The surface this nanobody comes to cover belongs to an EthD domain-containing protein from Mesorhizobium sp. 131-2-1. It is mostly helical, with a few strand and loop residues alongside, and it mixes nonpolar, polar and charged side chains.

Here is the target: MAKMLVIYKTPADPEAFDRHYFEVHVPLAKKLPGLRRYDISRRPIIKRSAGEMPYLVGTLYFDSLADMQSAFATEIGIACAADRRILAPGDDDLTMLLFDVDEV

And here is the starting nanobody: QVQLQESGGGLVQAGGSLRLTCALSERIDSLYMTGWFRQPPGKEREFVASLVEKNGFTHYTDSVKGRFTISRDNAENTLYLQMNSLKTEDTAVYYCAAGDIFLFFSPRNIDYWGQGTQVTVSS

Computed backbone of the complex, before any changes:
Amino acid sequence: MAKMLVIYKTPADPEAFDRHYFEVHVPLAKKLPGLRRYDISRRPIIKRSAGEMPYLVGTLYFDSLADMQSAFATEIGIACAADRRILAPGDDDLTMLLFDVDEV
Amino acid sequence: QVQLQESGGGLVQAGGSLRLTCALSERIDSLYMTGWFRQPPGKEREFVASLVEKNGFTHYTDSVKGRFTISRDNAENTLYLQMNSLKTEDTAVYYCAAGDIFLFFSPRNIDYWGQGTQVTVSS
Repeated sequence: MAKMLVIYKTPADPEAFDRHYFEVHVPLAKKLPGLRRYDISRRPIIKRSAGEMPYLVGTLYFDSLADMQSAFATEIGIACAADRRILAPGDDDLTMLLFDVDEV
Repeated sequence: QVQLQESGGGLVQAGGSLRLTCALSERIDSLYMTGWFRQPPGKEREFVASLVEKNGFTHYTDSVKGRFTISRDNAENTLYLQMNSLKTEDTAVYYCAAGDIFLFFSPRNIDYWGQGTQVTVSS
């Protein structure tokens, strides 16, 4: 199993962000080939550390990093990556982490 | 270490055409994207067109759709940007870029940049 964790900072316009995210980004991302699960954080997020509070945490689940890479080499995958710039126009507006997971 | 070298820029009248060329010094990972960004005068670098190395799939910014065509020559290891019906707002320094497919649309995460070539469109 592999995860893509996308952590958004508070956008300049949270209402516009939410509208675009749920009306455009999520439906597009649900078409990703090999996507097993897609969930998001519910507000409020409880942060137990110093630093900036995340606005939204999205998690996409794939069977492997290889499957995730193959999904993003498709028409749908590229459209998702490009659409992410609408949600996070600044280079510092999100953190994205991609990894395989081990069950412990 | 991949090096990118652009050529083909210049001065052209509005409505004209130019073809940009980007030579890659070695082959890159199939899960990379190659593409073009541009920096208009006094503005930040912006996305223009991209191509997925694995399967040749292309993506364009809305303002260039139908006018610009990105293409790849694997034998010569070269990326092209055919720019038709040029407008004065297309004036910019054009940059060839290569980077990870997940991060290509975030300029700070681009792995390889060319030096840039000036395109000037006069009215």

We number each chain sequentially, without an antibody numbering scheme. Every structure and every effect on binding you will meet is a computer's judgement of a modelled interface, not a measurement. Each variant is compared with the parent sequence, meaning the best design up to that point.

## Variant 1: M33V and F57E

We begin with M33V in CDR1 and F57E in CDR2, and predicted binding is weaker. A flexible methionine becomes a short, branched valine, and an aromatic ring becomes an acid. Neither the starting design nor this variant has a reliable placement on the target, so we have no contacts to blame.

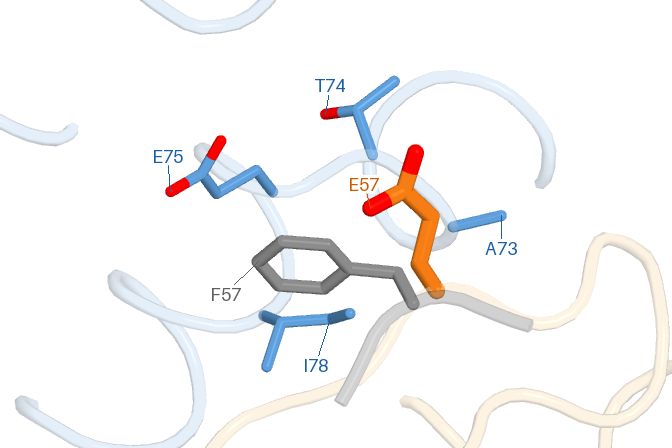
F57E is shown with target Ala73, Thr74, Glu75 and Ile78; in all close-ups the old side chain is gray, the new one orange and the target's residues blue. Only one of the repeated predictions is pictured each time, with dashes for its possible hydrogen bonds; the text goes by what most predictions agree on, which may be fewer bonds.

## Variant 2: F105I and P107T

Moving to CDR3, F105I with P107T is predicted to diminish binding. The loop gives up both a flat ring and the backbone restraint of a proline. Either could matter, but the binding position remains uncertain.

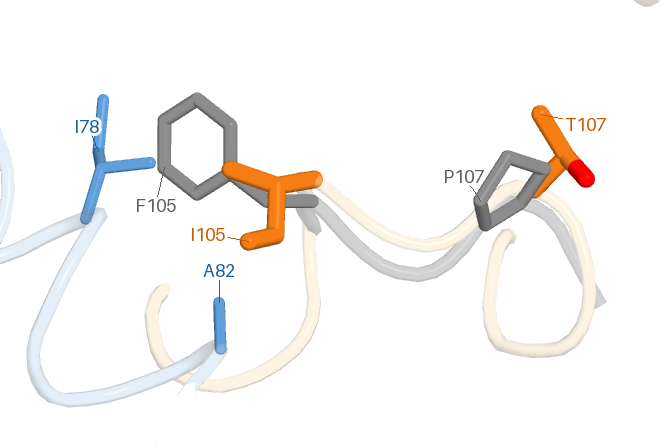
F105I and P107T appear with target Ile78 and Ala82, the old binder overlaid on the new pose.

## Variant 3: P107G and R108K

With P107G and R108K, predicted binding is about the same. Glycine loosens the CDR3 backbone, while lysine keeps the positive charge. With no settled pose, this says little about what either position needs.

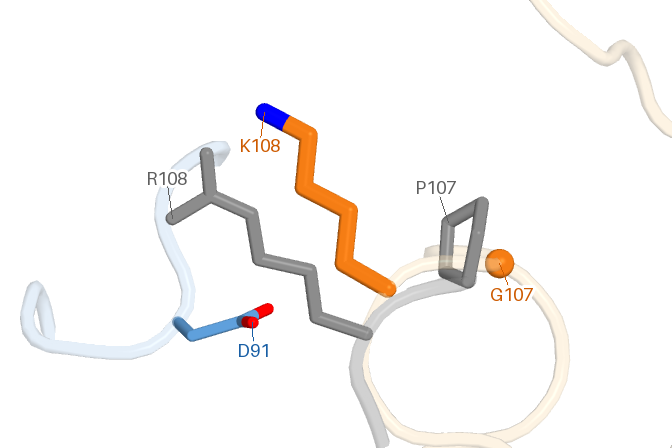
P107G and R108K are drawn with target Asp91, the old binder superimposed on the new pose.

## Variant 4: M33W and R108H

The variant carrying M33W and R108H is predicted to bind worse. CDR1 takes on a bulky indole, and CDR3 swaps a positive charge for a mostly neutral ring. Again, there is no dependable interface to interpret.

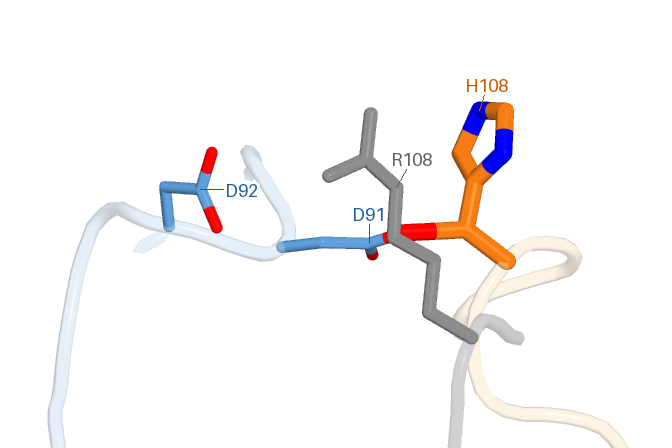
R108H is shown with target Asp91 and Asp92.

## Variant 5: N55T and F105Y

Now take N55T in CDR2 and F105Y in CDR3: predicted binding hardly moves. Both are mild substitutions, since position 55 stays small and polar and position 105 stays aromatic. The nanobody's placement is still unresolved.

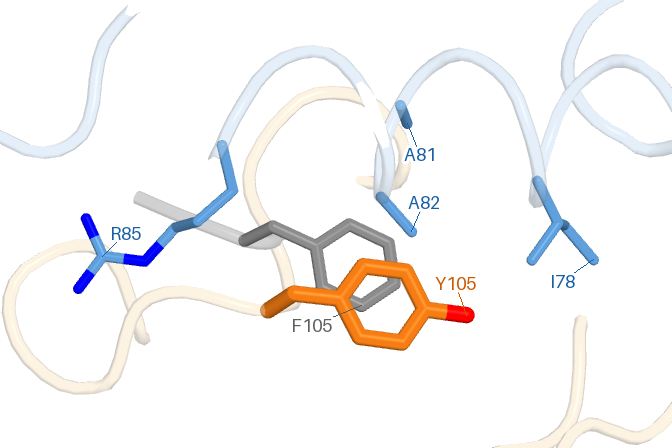
F105Y appears with target Ile78, Ala81, Ala82 and Arg85.

## Variant 6: F102I and F105I

For F102I together with F105I, predicted binding is weaker. Both CDR3 positions remain hydrophobic but lose their rings. Shape and size may count here as well as greasiness, though without a trustworthy pose that is only a guess.

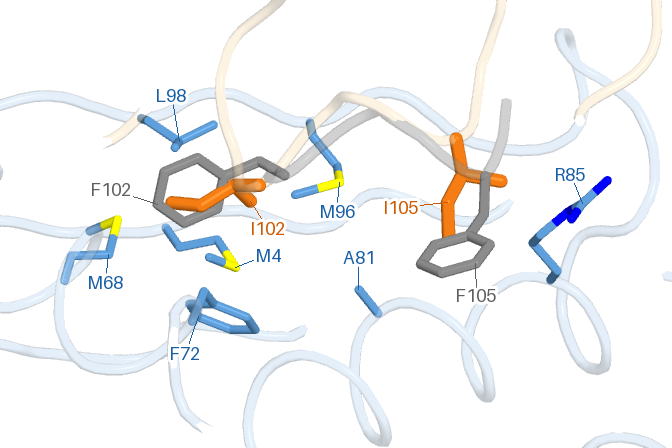
F102I and F105I are drawn with target Met4, Met68, Phe72, Ala81, Arg85, Met96 and Leu98.

## Variant 7: N55I and F105Q

Pairing N55I with F105Q is predicted to diminish binding. CDR2 loses an amide and CDR3 gains one in place of a ring, and the pose stays uncertain. Notice that each variant so far without an aromatic residue at 105 has fared worse, although always with a second substitution present.

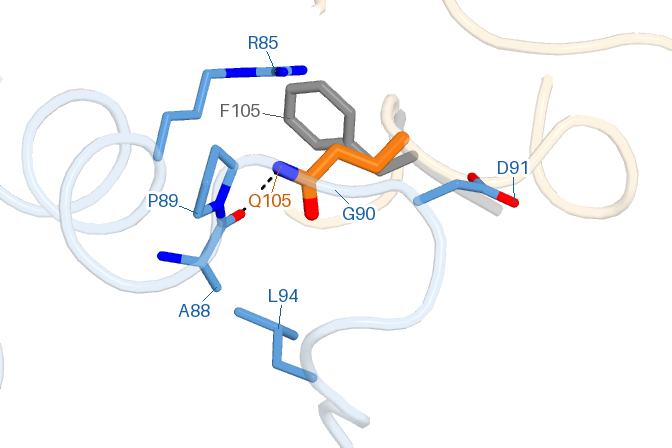
F105Q is shown with target Arg85, Ala88, Pro89, Gly90, Asp91 and Leu94, the old binder overlaid on the new pose.

## Variant 8: M33L and F102L

M33L and F102L leave predicted binding essentially unchanged. Leucine keeps both positions nonpolar, and there is still no firm placement to examine. Our parent sequence remains the starting design.

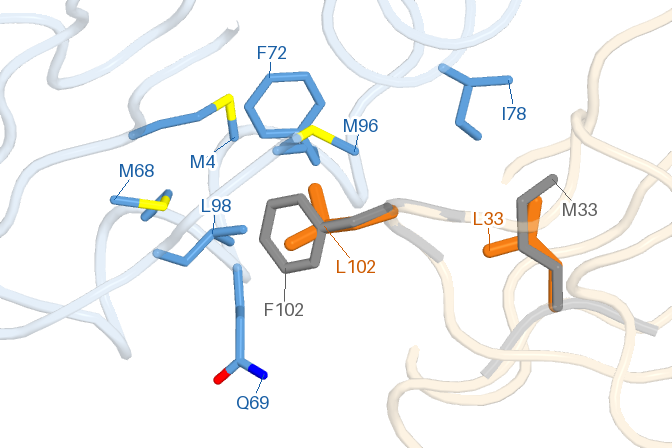
M33L and F102L appear with target Met4, Met68, Gln69, Phe72, Ile78, Met96 and Leu98.

## Variant 9: F57V and N109R

With F57V in CDR2 and N109R in CDR3, predicted binding is far stronger. For the first time we have a well-defined pose. The nanobody's Val57 rests against target Thr74 and Glu75, while its Arg109 lightly brushes target Asp91 and Asp92.

A compact valine may fit where a ring could not, and an arginine is a natural partner for an acidic loop. The substitutions arrive together, so we cannot divide the credit. Both go into the new parent sequence.

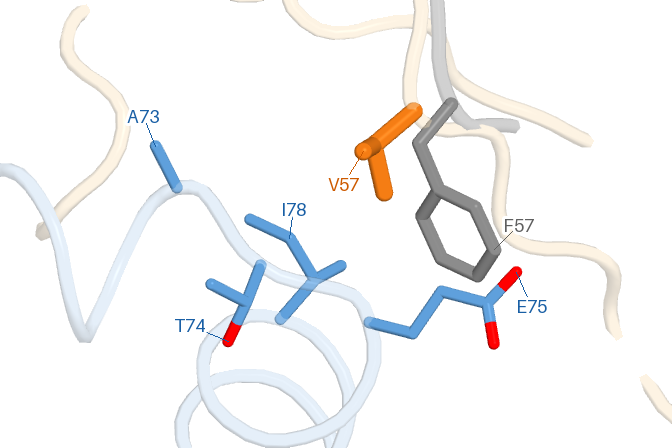
F57V is drawn with target Ala73, Thr74, Glu75 and Ile78.

## Variant 10: F102M and R109K

F102M and R109K, both in CDR3, give a variant predicted to bind worse. In the parent sequence, Phe102 lies against target Met4, Gln69, Phe72 and Leu98, a largely hydrophobic patch. Methionine keeps the nonpolar partners but loses Gln69.

Lysine at 109 still grazes target Asp91 but no longer reaches Asp92. Perhaps the broad ring and the forked guanidinium each cover their sites more fully than these narrower replacements.

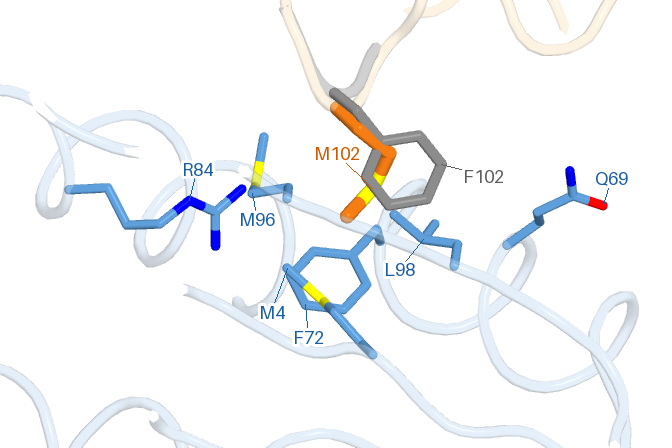
F102M is shown with target Met4, Gln69, Phe72, Arg84, Met96 and Leu98.

## Variant 11: S106N

S106N, a single CDR3 substitution, is predicted to boost binding. The serine made only glancing contact with target Arg85 and Asp91. Asparagine settles against Arg85 and forms a hydrogen bond with Asp91, and the neighboring nanobody residue Phe105 now leans on Arg85 too.

This time the credit belongs to one substitution. The likely reason is that a slightly longer polar side chain spans a gap that serine leaves open. Asn106 joins the parent sequence.

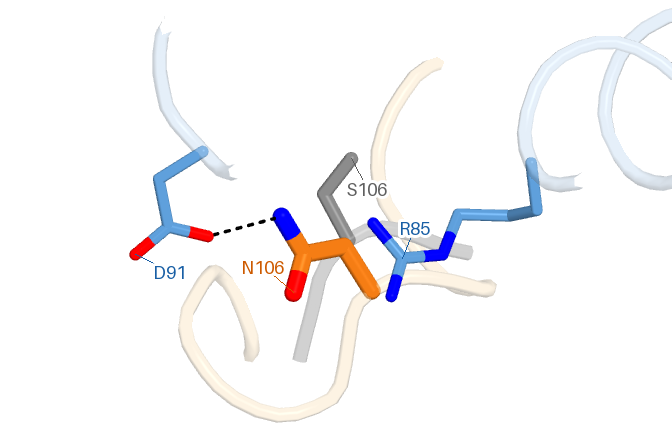
S106N appears with target Arg85 and Asp91.

## Variant 12: L31R and E53W

When we combine L31R in CDR1 with E53W in CDR2, predicted binding is weaker. Arginine sits against target Gln69, just as leucine did, and position 53 makes no consistent contact as either glutamate or tryptophan. Elsewhere, the nanobody's Phe102 picks up target Met68. These contacts do not account for the decline.

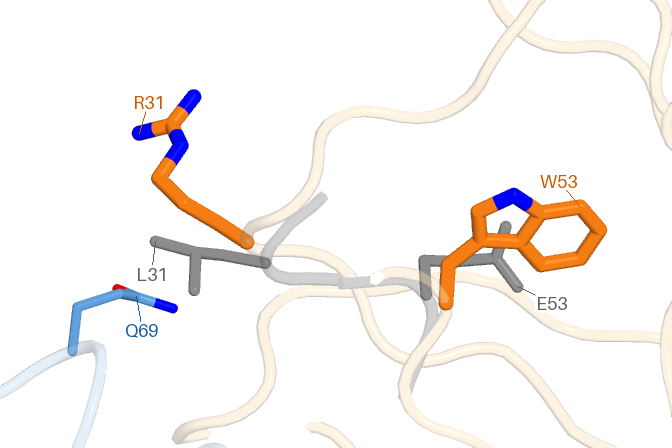
L31R and E53W are drawn with target Gln69.

## Variant 13: L31R

On its own, L31R is predicted to bind far worse. Position 31 still meets target Gln69, while the nanobody's Phe102 gains target Met68 and loses Met96. That shift hints that a long, charged side chain in CDR1 disturbs how CDR3 sits.

But the contact changes are modest for so large an effect, and they do not tell us why the drop is smaller with E53W present. We keep Leu31.

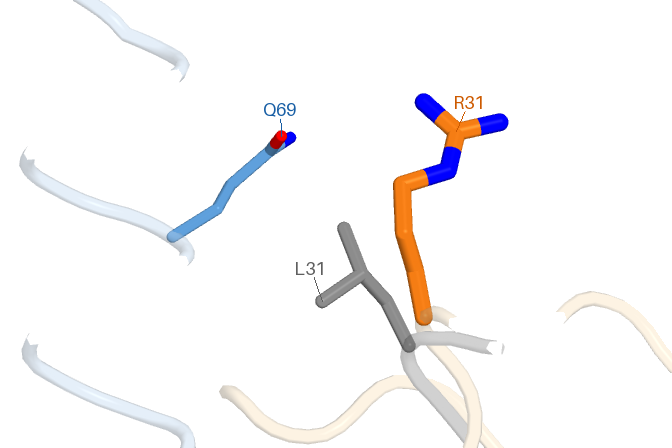
L31R is shown with target Gln69.

## Variant 14: M33G and S50I

M33G in CDR1 with S50I in CDR2 makes predicted binding stronger. Met33 had been lying against target Ile78, and glycine gives up that contact. Meanwhile Ile50 just reaches Ile78, where serine had no lasting contact at all. The nanobody's Ile101 also moves onto Ile78 and off target Phe72, and its Phe102 loses target Met96.

One reading is that removing the methionine makes room for other nonpolar side chains to gather around Ile78. Neither substitution is tested alone, and both are carried into the parent sequence.

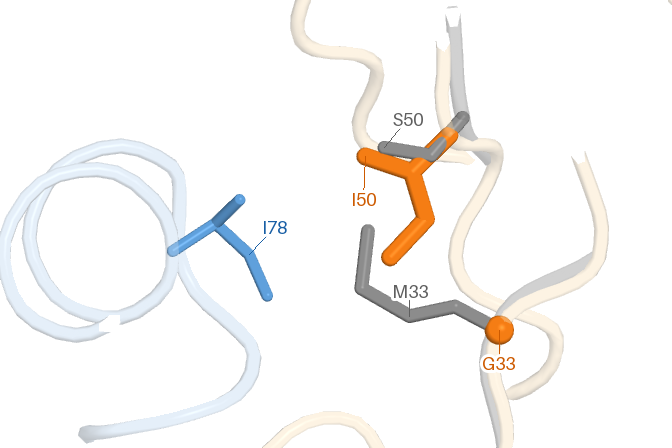
M33G and S50I appear with target Ile78.

## Variant 15: F102V and L103I

The CDR3 substitutions F102V and L103I are predicted to diminish binding. Valine at 102 keeps target Phe72 and adds Met96 and a backbone hydrogen bond to Arg84, but it lets go of Met4 and Leu98. Position 103 only skims target Met96, before and after.

Elsewhere, the nanobody's Ile101 returns to target Phe72, and the salt bridge to target Asp91 passes from Arg108 to Arg109. The simplest inference is that valine is too short to fill the hydrophobic patch, although L103I may contribute.

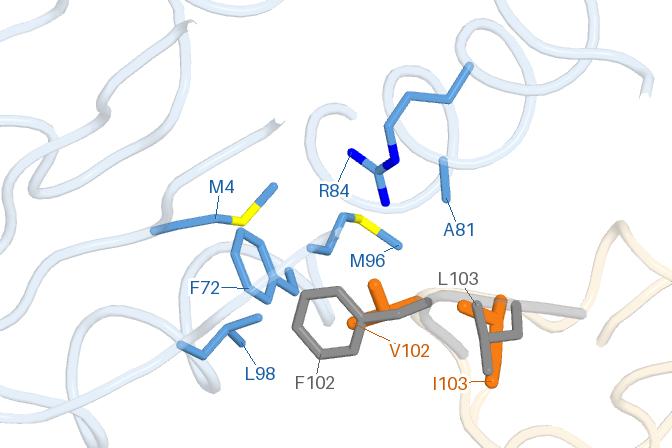
F102V and L103I are drawn with target Met4, Phe72, Ala81, Arg84, Met96 and Leu98.

## Variant 16: L31F and V57I

Try L31F with V57I, and the nanobody is predicted to bind worse. Phe31 keeps target Gln69 and adds Ala73, whereas Ile57 keeps Glu75 but loses Thr74. The nanobody's Phe102 gains a backbone hydrogen bond to target Arg84, and Arg109 again takes over the Asp91 salt bridge from Arg108.

Both new side chains are larger, and either may nudge the nanobody out of its fit. Added contacts, you see, need not improve the prediction.

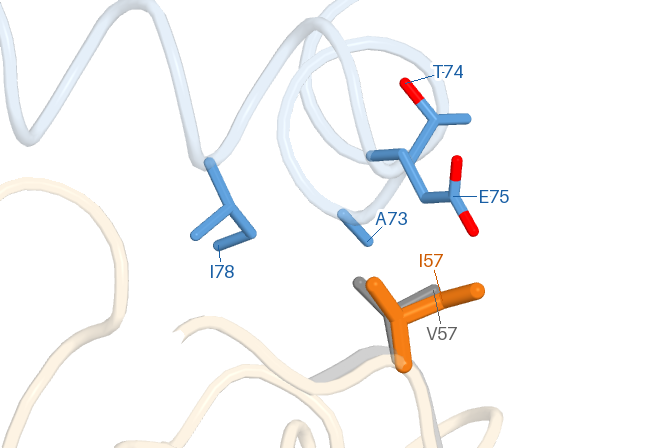
V57I is shown with target Ala73, Thr74, Glu75 and Ile78.

## Variant 17: F105L and P107D

For F105L and P107D in CDR3, predicted binding is much weaker. Phe105 lies along the target helix, across Ile78, Ala81, Ala82 and Arg85, with a backbone hydrogen bond to Arg85. Leucine keeps that bond but packs only against Ala82. Asp107, like the proline, merely grazes Arg85.

The effects spread. The nanobody's Asn106 no longer rests on target Arg85, its Ile101 moves from Ile78 to Phe72, and its Val52 and Phe102 pick up Ala73 and Met68, respectively. Small alanines plausibly leave a flat shelf that suits a ring, though losing the proline's rigidity or adding a negative charge could also hurt.

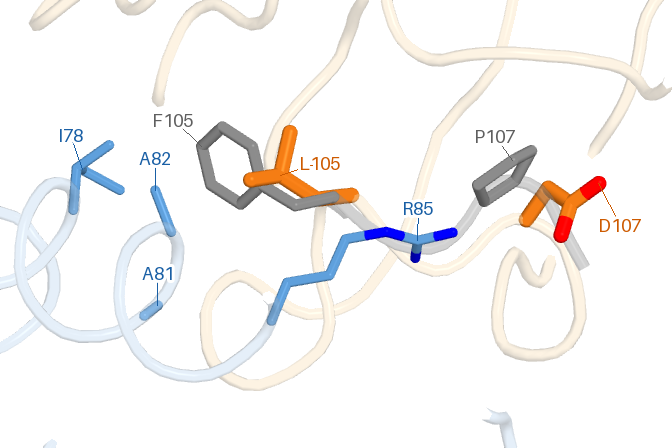
F105L and P107D appear with target Ile78, Ala81, Ala82 and Arg85.

## Variant 18: F105G and R108Y

F105G with R108Y is predicted to diminish binding sharply. Glycine retains only faint contact with target Ala81, Ala82 and Arg85, losing Ile78 and the backbone hydrogen bond. Tyr108 still lies against target Asp91 but cannot form arginine's salt bridge.

Between them, the nanobody's Asn106 loses its packing on target Arg85 and its hydrogen bond to Asp91. New contacts from Ile50 to target Ile78, Val52 to Ala73 and Ile101 to Phe72 do not compensate. This stretch of CDR3 seems to work as a unit.

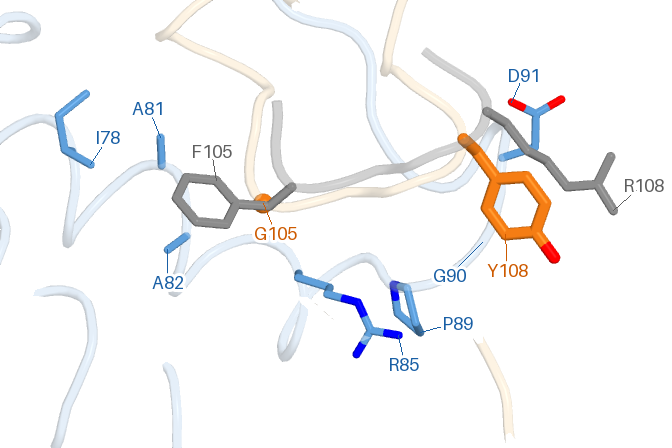
F105G and R108Y are drawn with target Ile78, Ala81, Ala82, Arg85, Pro89, Gly90 and Asp91.

## What this target wants

The best design overall is variant 14, which carries M33G, S50I, F57V, S106N and N109R. It has a confidently modelled interface and is predicted to bind far better than the starting nanobody.

Its sequence is: QVQLQESGGGLVQAGGSLRLTCALSERIDSLYGTGWFRQPPGKEREFVAILVEKNGVTHYTDSVKGRFTISRDNAENTLYLQMNSLKTEDTAVYYCAAGDIFLFFNPRRIDYWGQGTQVTVSS

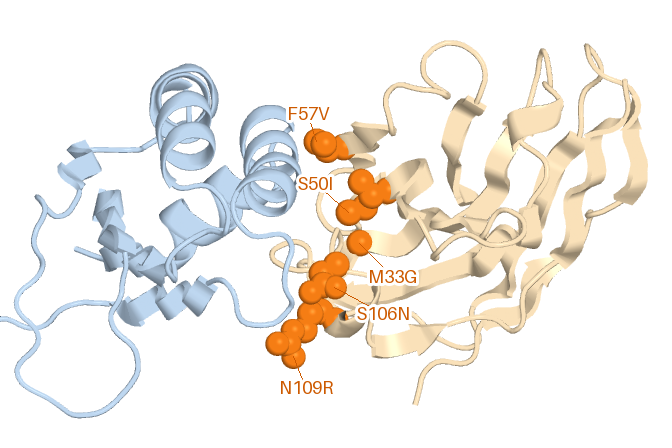
The whole final complex is shown, with the target pale blue, the binder pale orange and the side chains that differ from the start as orange spheres.

The predictions favor a CDR3 with two aromatic anchors: Phe102 against target Met4, Phe72 and Leu98, and Phe105 along the helix from Ile78 to Arg85. Beside them, they favor polar partners for the target's charges. Asn106 hydrogen-bonds to Arg85 and Asp91, Arg108 forms a salt bridge with Asp91, and Arg109 forms one with Asp92 while hydrogen-bonding to the Asp91 backbone.

Around target Ile78, the favored arrangement has the nanobody's Val52, His59 and Ile101 making contact, with glycine at 33 paired with isoleucine at 50. A compact Val57 sits on target Thr74 and Glu75, Asn55 hydrogen-bonds to the backbone of target Ala73, and Leu31 rests on target Gln69.

As for what to avoid, the clearest predicted penalty is arginine at 31. The rest comes from paired substitutions and is less certain: the predictions lean against giving up the rings at 102 and 105, replacing the arginines at 108 and 109, or adding bulk at 31 and 57.